Target, a DNA-binding response regulator of the NarL/FixJ family from Allokutzneria, with REC and HTH domains: MMRVGYITGDRPAASWIYTLNGDLYGLNIVDVWYDAGAALAQPPRSDIDVWLVDHEAIAGHWDAFDRHRERDGRLVPVIVVCASEEHVARTLRRRVNAVLTEPVGAWDVLCAVSAAASGELFISPRMLRQYSQEIIHLLSPSNQRPEEELTERETEVLRLLAEGMSNSRIAAYLHISSATVGTHVLSIRRKLQAANRTEAVVQAYRMGLVTNRSVLEPSAI
Binder, the 66-residue starting minibinder: SLKEEIQDLAVAFKANPKDTKAVEKLAKELGIDPKVLMKALKKIIKAYGKDYEKADDLVDELIDKI

Predicted structure:
Amino acid sequence: MMRVGYITGDRPAASWIYTLNGDLYGLNIVDVWYDAGAALAQPPRSDIDVWLVDHEAIAGHWDAFDRHRERDGRLVPVIVVCASEEHVARTLRRRVNAVLTEPVGAWDVLCAVSAAASGELFISPRMLRQYSQEIIHLLSPSNQRPEEELTERETEVLRLLAEGMSNSRIAAYLHISSATVGTHVLSIRRKLQAANRTEAVVQAYRMGLVTNRSVLEPSAI
Amino acid sequence: SLKEEIQDLAVAFKANPKDTKAVEKLAKELGIDPKVLMKALKKIIKAYGKDYEKADDLVDELIDKI
Repeated sequence: MMRVGYITGDRPAASWIYTLNGDLYGLNIVDVWYDAGAALAQPPRSDIDVWLVDHEAIAGHWDAFDRHRERDGRLVPVIVVCASEEHVARTLRRRVNAVLTEPVGAWDVLCAVSAAASGELFISPRMLRQYSQEIIHLLSPSNQRPEEELTERETEVLRLLAEGMSNSRIAAYLHISSATVGTHVLSIRRKLQAANRTEAVVQAYRMGLVTNRSVLEPSAI
Repeated sequence: SLKEEIQDLAVAFKANPKDTKAVEKLAKELGIDPKVLMKALKKIIKAYGKDYEKADDLVDELIDKI
């Protein structure tokens, strides 16, 4: 069961998180705070695996929050909920695992918590493309080049991943099977030292393998 | 969007698999056999929360078949 702490500034909005609590979703909502000051006044928590925070509640407290969520030299993962697009870019410059925008669906929250619990990123394909300059801060410093050159097909697949296409849509676009796309994605992830698709796209931008210019045009096929 | 409707339906069906009314309603709106939609949802739910990228791909595969 994943133990979640929630920091919000909005008591009515906080009730939605309890609908996800329990064995059905594998979440344990251990505490909810209605302002950051209250949460940060407590001793650092050892019983929280993932933080969920509303941007409005944590804004202005980020440095103190990062110190508070440090455990054994690592930051306990955090998911940030933004009320709108206005603050997404600034939030992506923080050490975060996921950024969600309202309205927040249960699907995205559960996926974000699962990824964050594994130390992985969960950022929508649209955000990866739209905020390509901001997302380069989300990974620890690493090699600035692939360990092995990407093939021509892998480069095509990587570009389509960066545009936000699923494996199914890439397969249709390239006229190959979804299984073959999956094989390319695994190879790309290995060559880019990426734990998941999101990290592969972040690494692609950091290494200059893709740009945020749209080059997706229908094939003449 | 249809993707959001399928995602919401998958979460709801996982929470209460005995209540098939929402599955039957969406299947009728989409013009597909409810058993086909239910089978697809079970695959999505099996991947969900463990391998979220696979779960997302399965949603897109379902949409492409519709």

The site on the target combined a nonpolar patch with a polar, partly charged edge. Trp107 lay at the centre of the patch, with Leu24, Tyr25, Ala106, Leu110, Cys111, Ala115 and Phe122 around it. Ser114 added a polar spot, and the edge was formed by Ser166, Asn167, Ser168, Arg169, Asn196 and Arg197. In the starting binder, Gln7 and Val11 on helix 1, Ile44 and Tyr48 on helix 3, and Ala55 and Val59 on helix 4 all packed against Trp107. Further contacts came from Tyr52, Glu53, Asp57 and Asp60 on helix 4, which reached Cys111, Phe122 and the polar edge. Each design below altered the best binder so far, called the reference, and replaced it only when predicted to bind better. All structures and binding outcomes here were computed from predicted interfaces; none has been measured.

The first design combined Tyr52Gln and Asp60Ala, both on helix 4. Logged together, they worsened the predicted affinity for the target by a large margin, and the reference was kept. Tyr52 had packed on the target's Cys111, Ala115 and Phe122 and hydrogen-bonded to Asn196 and to the backbone of Leu121, while Asp60 had hydrogen-bonded to Ser166. The model found no reliable placement for the new binder, so its contacts could not be read. One plausible factor was the polarity of Gln52, a poor match for a largely nonpolar pocket.

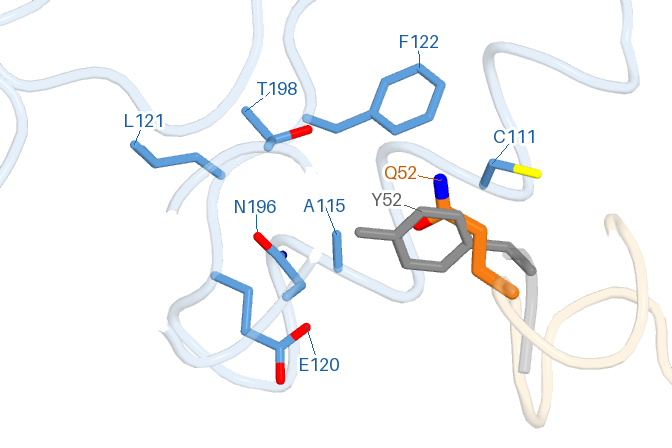
Close-up of Tyr52Gln, with the old side chain in gray, the new one in orange and target residues including Cys111, Ala115, Phe122 and Asn196 in blue. Here and below, any dashes link polar atoms that lie close in one sampled model; the text goes by what most predictions agree on, which may be fewer bonds.

The next design carried Asp57Leu and Asp60Arg. Had it gone ahead, the reference would have remained by far the better predicted binder of the target, so neither swap was kept. Asp57 had formed a salt bridge with the target's Arg197 and hydrogen bonds with Asn167, and Asp60 had bonded to Ser166. No dependable pose emerged to show what replaced them. The loss of a negative charge opposite Arg197 probably contributed, though the two swaps were not tested apart.

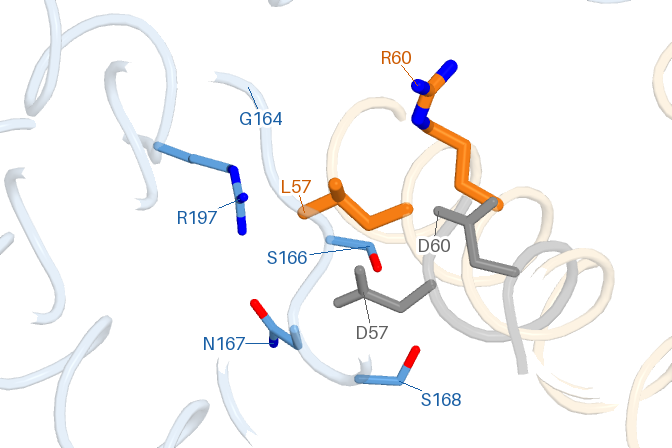
Close-up of Asp57Leu and Asp60Arg near the target's Ser166, Asn167, Ser168 and Arg197.

Ile44Glu on helix 3 was then paired with Glu53Lys on helix 4. The pair was expected to weaken the complex with the target severely, and the reference stood. Ile44 had packed on the target's Trp107; Glu53 had packed on Asn196 and Arg197 and hydrogen-bonded to the backbone of Arg197. The modelled binding position was too uncertain to interpret. Lys53 would have placed a positive charge near that of Arg197, a likely source of repulsion, but Glu44 could also have done harm.

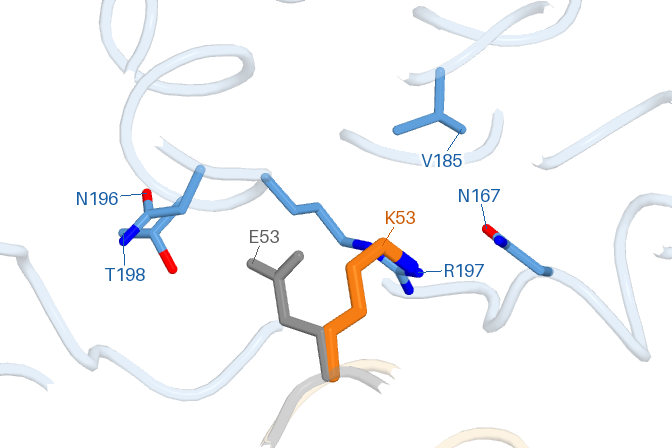
Close-up of Glu53Lys, the variant laid onto the reference's pose, with the target's Asn167, Asn196 and Arg197.

Another design joined Ala15Val on helix 1 to Asp57Tyr on helix 4. These swaps were predicted to render the binder much less potent than the reference at binding the target, and they were dropped. Ala15 had made only slight contact with the target's Leu24 and Tyr25, whereas Asp57 had held Asn167 and Arg197. The interface could not be placed with any certainty. Tyr57 carries no negative charge to pair with Arg197, which may explain part of the drop.

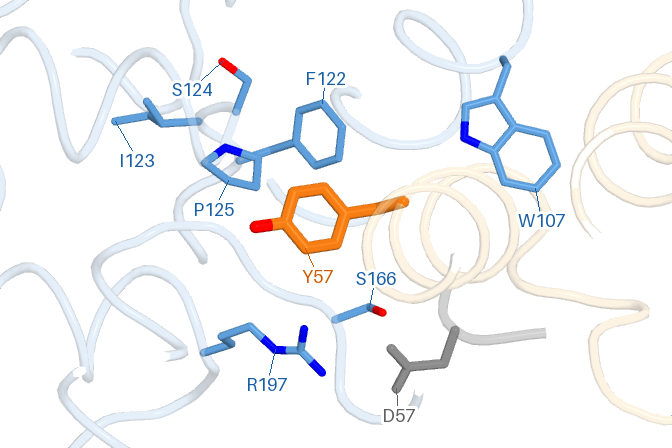
Close-up of Asp57Tyr, the variant laid onto the reference's pose, with the target's Trp107, Phe122, Ser166 and Arg197.

Three swaps followed as one design: Gln7Ile, Tyr52Pro and Val59Ile. Logged as a set, they worsened the predicted affinity for the target greatly, and the reference was unchanged. Gln7 and Val59 had each packed on the target's Trp107, and Tyr52 had bridged Cys111, Ala115, Phe122 and Asn196. With no trustworthy pose for the variant, the contacts did not show which swap was responsible.

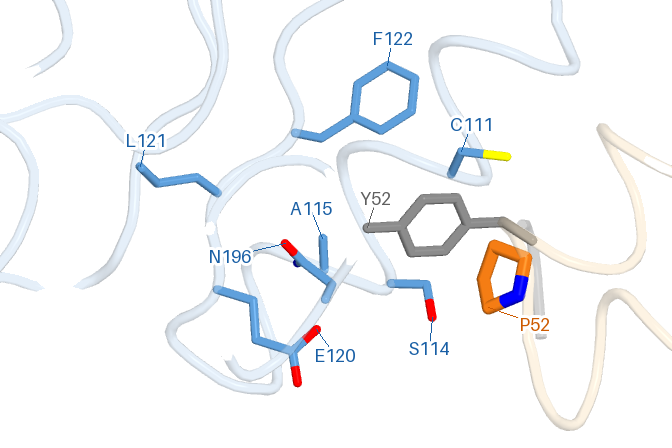
Close-up of Tyr52Pro near the target's Cys111, Ser114, Phe122 and Asn196.

Gln7Tyr and Ala55Tyr came next, both at positions that had packed on the target's Trp107. Had this pair gone ahead, the reference would have remained much the better predicted binder, so it was retained. The new binder's position on the target was not resolved. Ala55 is small, and a bulky tyrosine in its place may have crowded Trp107, although the effect of Tyr7 could not be separated.

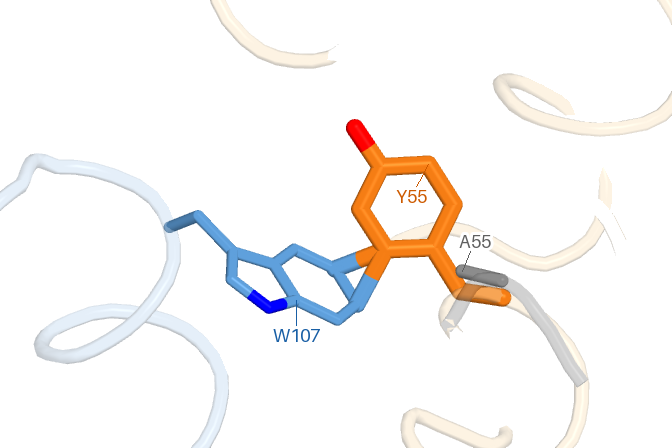
Close-up of Ala55Tyr beside the target's Trp107.

The following design changed three helix 4 residues: Glu53Leu, Asp60Gly and Glu61Met. It was expected to weaken the complex with the target severely, and none of the three was adopted. Glu53 had contacted the target's Asn196 and Arg197, Asp60 had hydrogen-bonded to Ser166, and Glu61 had only grazed Ser168 and Ser178. The prediction gave no firm interface for the variant. Losing the negative charge of Glu53 beside Arg197 was one likely cost among the three changes.

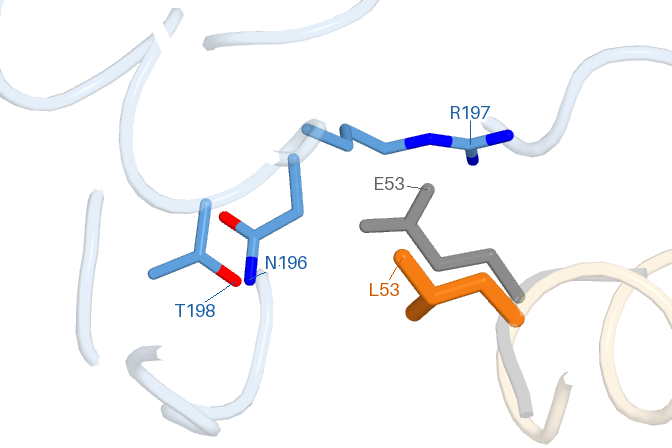
Close-up of Glu53Leu, the variant laid onto the reference's pose, with the target's Asn196, Arg197 and Thr198.

Lys14Ala on helix 1 was combined with Gly49Asn in the loop before helix 4. Together they were predicted to render the binder more potent than the reference at binding the target, and both were carried forward. Lys14 had lightly touched the target's Leu24; Ala14 lightly touched Leu24 and Tyr25. Gly49 had made a backbone hydrogen bond to Ser114, which was lost, and Asn49 only brushed Leu24. Tyr52, itself unchanged, now also packed on Ser114. A small nonpolar residue at position 14 may suit Leu24 better than a charged one, but these modest contact changes did not fully account for the gain.

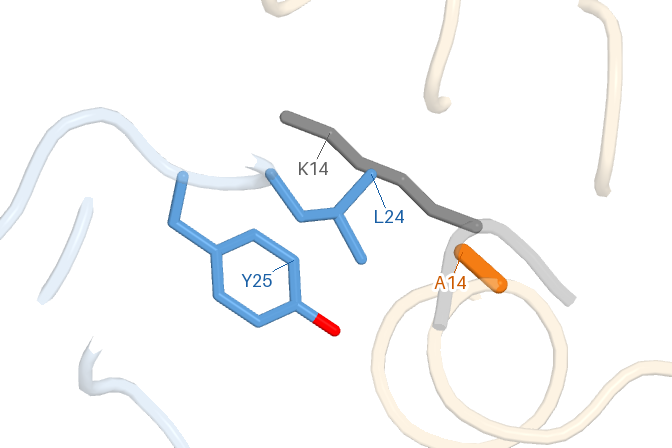
Close-up of Lys14Ala near the target's Leu24 and Tyr25.

On this new reference, Thr20Leu, Tyr48Asn and Asp64Glu were introduced together. Logged as a set, they worsened the predicted affinity for the target, and the reference was kept. Residue 20 had no steady contact with the target before or after. Tyr48 had packed on Trp107 and Leu110 and hydrogen-bonded to the backbone of Leu110, but Asn48 kept only the Trp107 contact. Asp64 had hydrogen-bonded to Ser168, whereas Glu64 merely skimmed Ser168 and Ala172. New packing by Ala14 on Leu24 and Tyr25, and by Asp60 on Arg169, did not offset this. The polarity of Asn48 probably suited the nonpolar patch poorly.

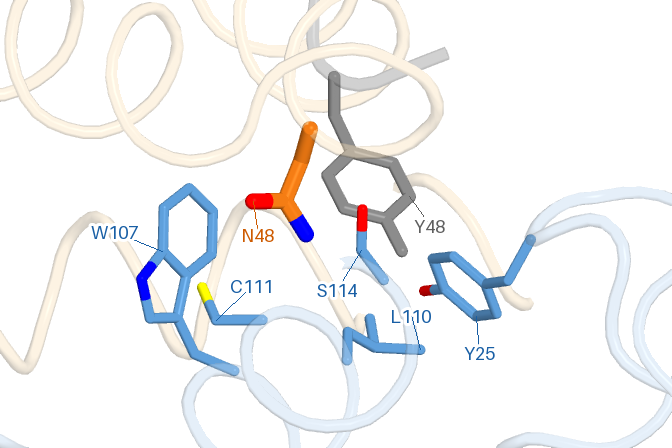
Close-up of Tyr48Asn near the target's Tyr25, Trp107, Leu110, Cys111 and Ser114.

Two helix 1 swaps, Gln7Tyr and Asp8Lys, formed the next design. Had it gone ahead, the reference would have remained the better predicted binder of the target, so it was left in place. Tyr7 still packed on Trp107, as Gln7 had, while Lys8 lost the slight contacts Asp8 had made with Gly105, Ala106 and Trp107. Elsewhere, Val11 and Ile44 no longer packed on Trp107, though Val11 gained Leu24, Glu4 gained Gly105 and Tyr48 gained a hydrogen bond to Ser114. The loss of nonpolar packing around Trp107 offers a reasonable explanation.

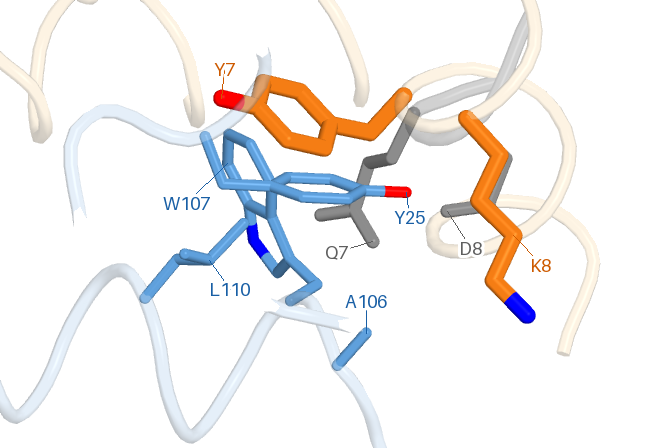
Close-up of Gln7Tyr and Asp8Lys, the old binder laid onto the new pose, with the target's Tyr25, Ala106, Trp107 and Leu110.

Gln7Val was then tried with Tyr52Leu. This pair was expected to weaken the complex with the target severely, and it was set aside. In the reference, Gln7 packed on Trp107, and Tyr52 packed on Cys111, Ser114, Ala115 and Phe122 while hydrogen-bonding to Asn196. The variant's pose was too doubtful to show which of these contacts survived, so the cause stayed open.

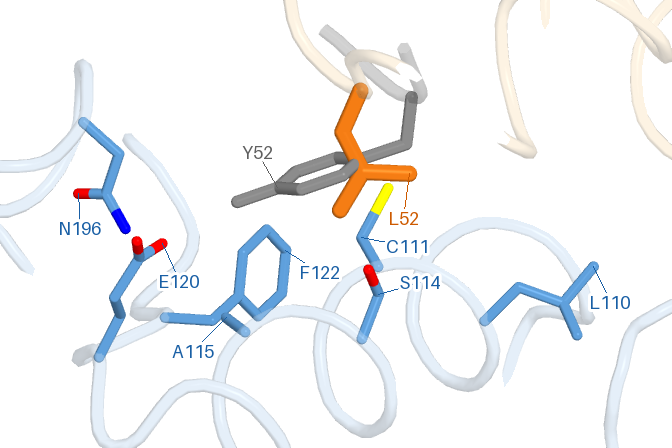
Close-up of Tyr52Leu near the target's Cys111, Ser114, Phe122 and Asn196.

Tyr52Leu returned, this time with Asp57Arg. The two swaps were predicted to render the binder far less potent than the reference at binding the target, and neither was carried forward. Asp57 had packed on and hydrogen-bonded to Asn167 and formed a salt bridge with Arg197. Again, no new contacts could be read with assurance. Arg57 would have replaced an attraction to Arg197 with a likely repulsion, but Leu52 was present too and may have shared in the loss.

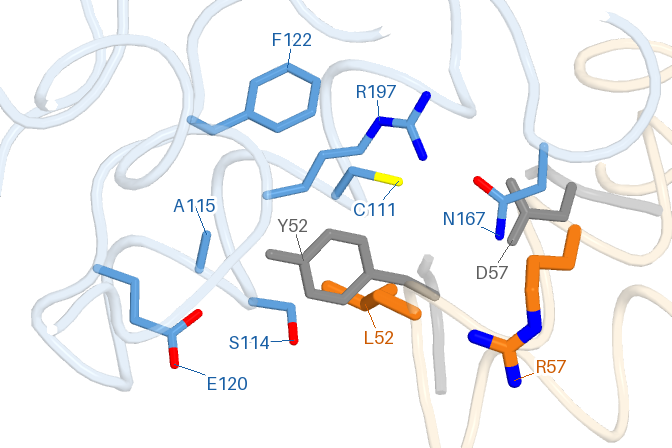
Close-up of Tyr52Leu and Asp57Arg near the target's Cys111, Phe122, Asn167 and Arg197.

The design after that held Gln7Asn and Glu53Arg. Logged as a pair, they worsened the predicted affinity for the target by a wide margin, and the reference stayed as it was. Gln7 had packed on Trp107; Glu53 had packed on Asn196 and Arg197 and bonded to the latter's backbone. The variant's docking was left unsettled. Arg53 would have set like charges near each other at Arg197, a probable but not isolated cause.

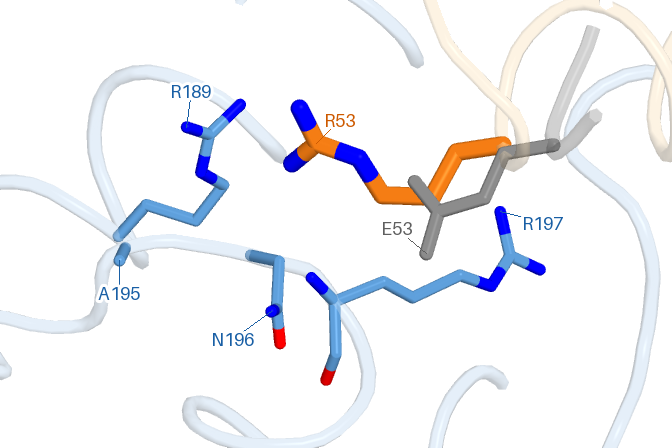
Close-up of Glu53Arg near the target's Arg189, Ala195, Asn196 and Arg197.

Val36Thr on helix 3 was paired with Asp56Asn on helix 4. Had the reference faced this design, it would have been outperformed as a predicted binder of the target, so both swaps were adopted. Residue 36 made no steady contact with the target in either form. Asp56 had hydrogen-bonded to Trp107; Asn56 kept that bond and also packed on the ring, although Tyr52 lost its packing on Ser114. An uncharged side chain may sit more easily against the aromatic Trp107, but the share owed to Val36Thr was unknown.

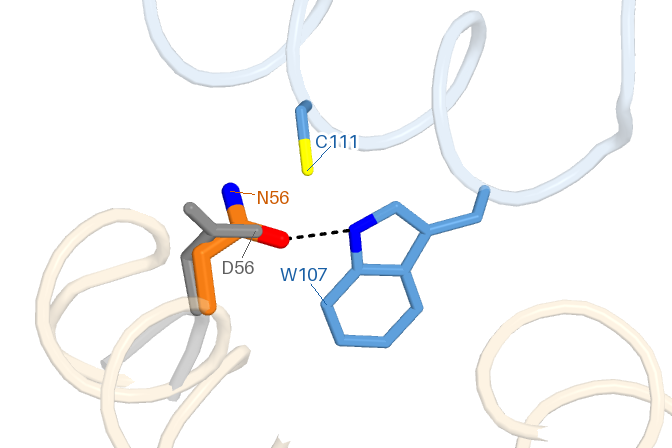
Close-up of Asp56Asn near the target's Trp107 and Cys111.

Tyr48Ile, Tyr52Pro and Glu53Asp were then made together on the updated reference. They were expected to strengthen the complex with the target, and all three were carried forward. Ile48 kept the packing on Trp107, Leu110 and Cys111; it lost Tyr48's hydrogen bond to the backbone of Leu110 but gained a backbone hydrogen bond to Ser114. Pro52 packed on Cys111 and Ser114, giving up Ala115, Phe122 and the bond to Asn196. Asp53 preserved Glu53's packing on Arg197 and hydrogen bond to its backbone. Asn49 gained a backbone hydrogen bond to Ser114 and Val59 packed on Trp107, while Val11 lost a backbone hydrogen bond to Tyr25. Nonpolar Ile48 plausibly suited the patch, but the separate contributions were not resolved.

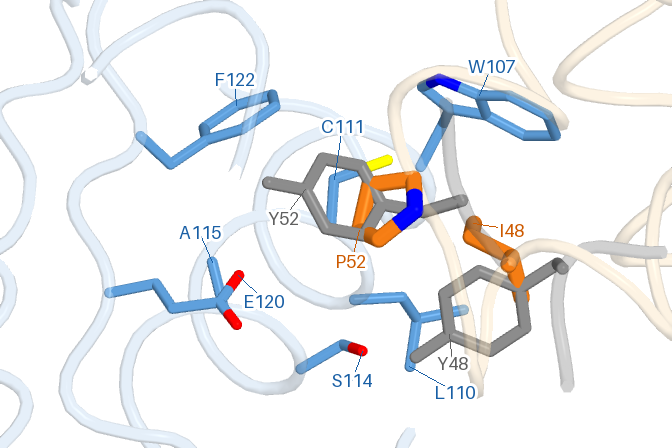
Close-up of Tyr48Ile and Tyr52Pro near the target's Trp107, Leu110, Cys111, Ser114 and Phe122.

This last design was the best overall, and was predicted to bind far better than the starting binder. It carried Lys14Ala, Val36Thr, Tyr48Ile, Gly49Asn, Tyr52Pro, Glu53Asp and Asp56Asn: SLKEEIQDLAVAFAANPKDTKAVEKLAKELGIDPKTLMKALKKIIKAINKDPDKANDLVDELIDKI

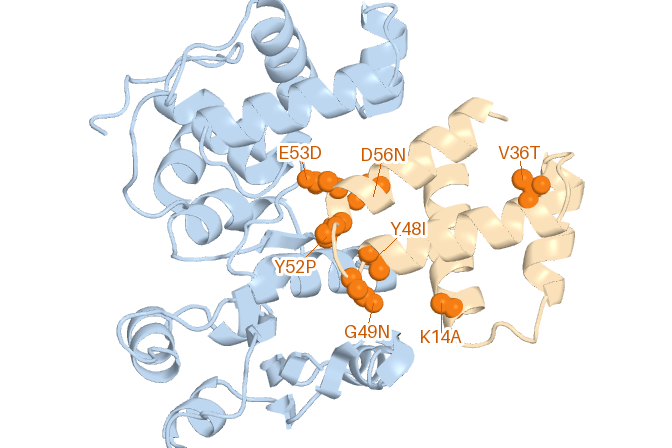
The whole final complex, with the target in pale blue, the binder in pale orange and the side chains that differ from the start as orange spheres.

Taken together, the predictions favored a binder that surrounded the target's Trp107 with mostly nonpolar contacts and met its polar edge with acidic side chains. Val11, Ile44, Ala55 and Val59 supplied much of the nonpolar packing, with Gln7 and Asn56 alongside. Position 48 favored a nonpolar side chain that could also cover Leu110 and Cys111: isoleucine appeared in a better design, asparagine in a worse one. Near Arg197, positions 53 and 57 favored acids. Aspartate or glutamate served at 53, and aspartate at 57, while every design with a neutral or positive replacement at either position fell far behind. Asp60 near Ser166 and Asp64 near Ser168 and Arg169 also seemed worth keeping.

The features to avoid were positive charge facing Arg197, a charged residue at 44 and a bulky one at 55, though each was seen only alongside other swaps. Every replacement of Gln7 likewise came in a less favored design, never alone. Position 52 called for the most caution: proline appeared in both a much weaker design and the best one, so its value seemed to depend on its neighbors.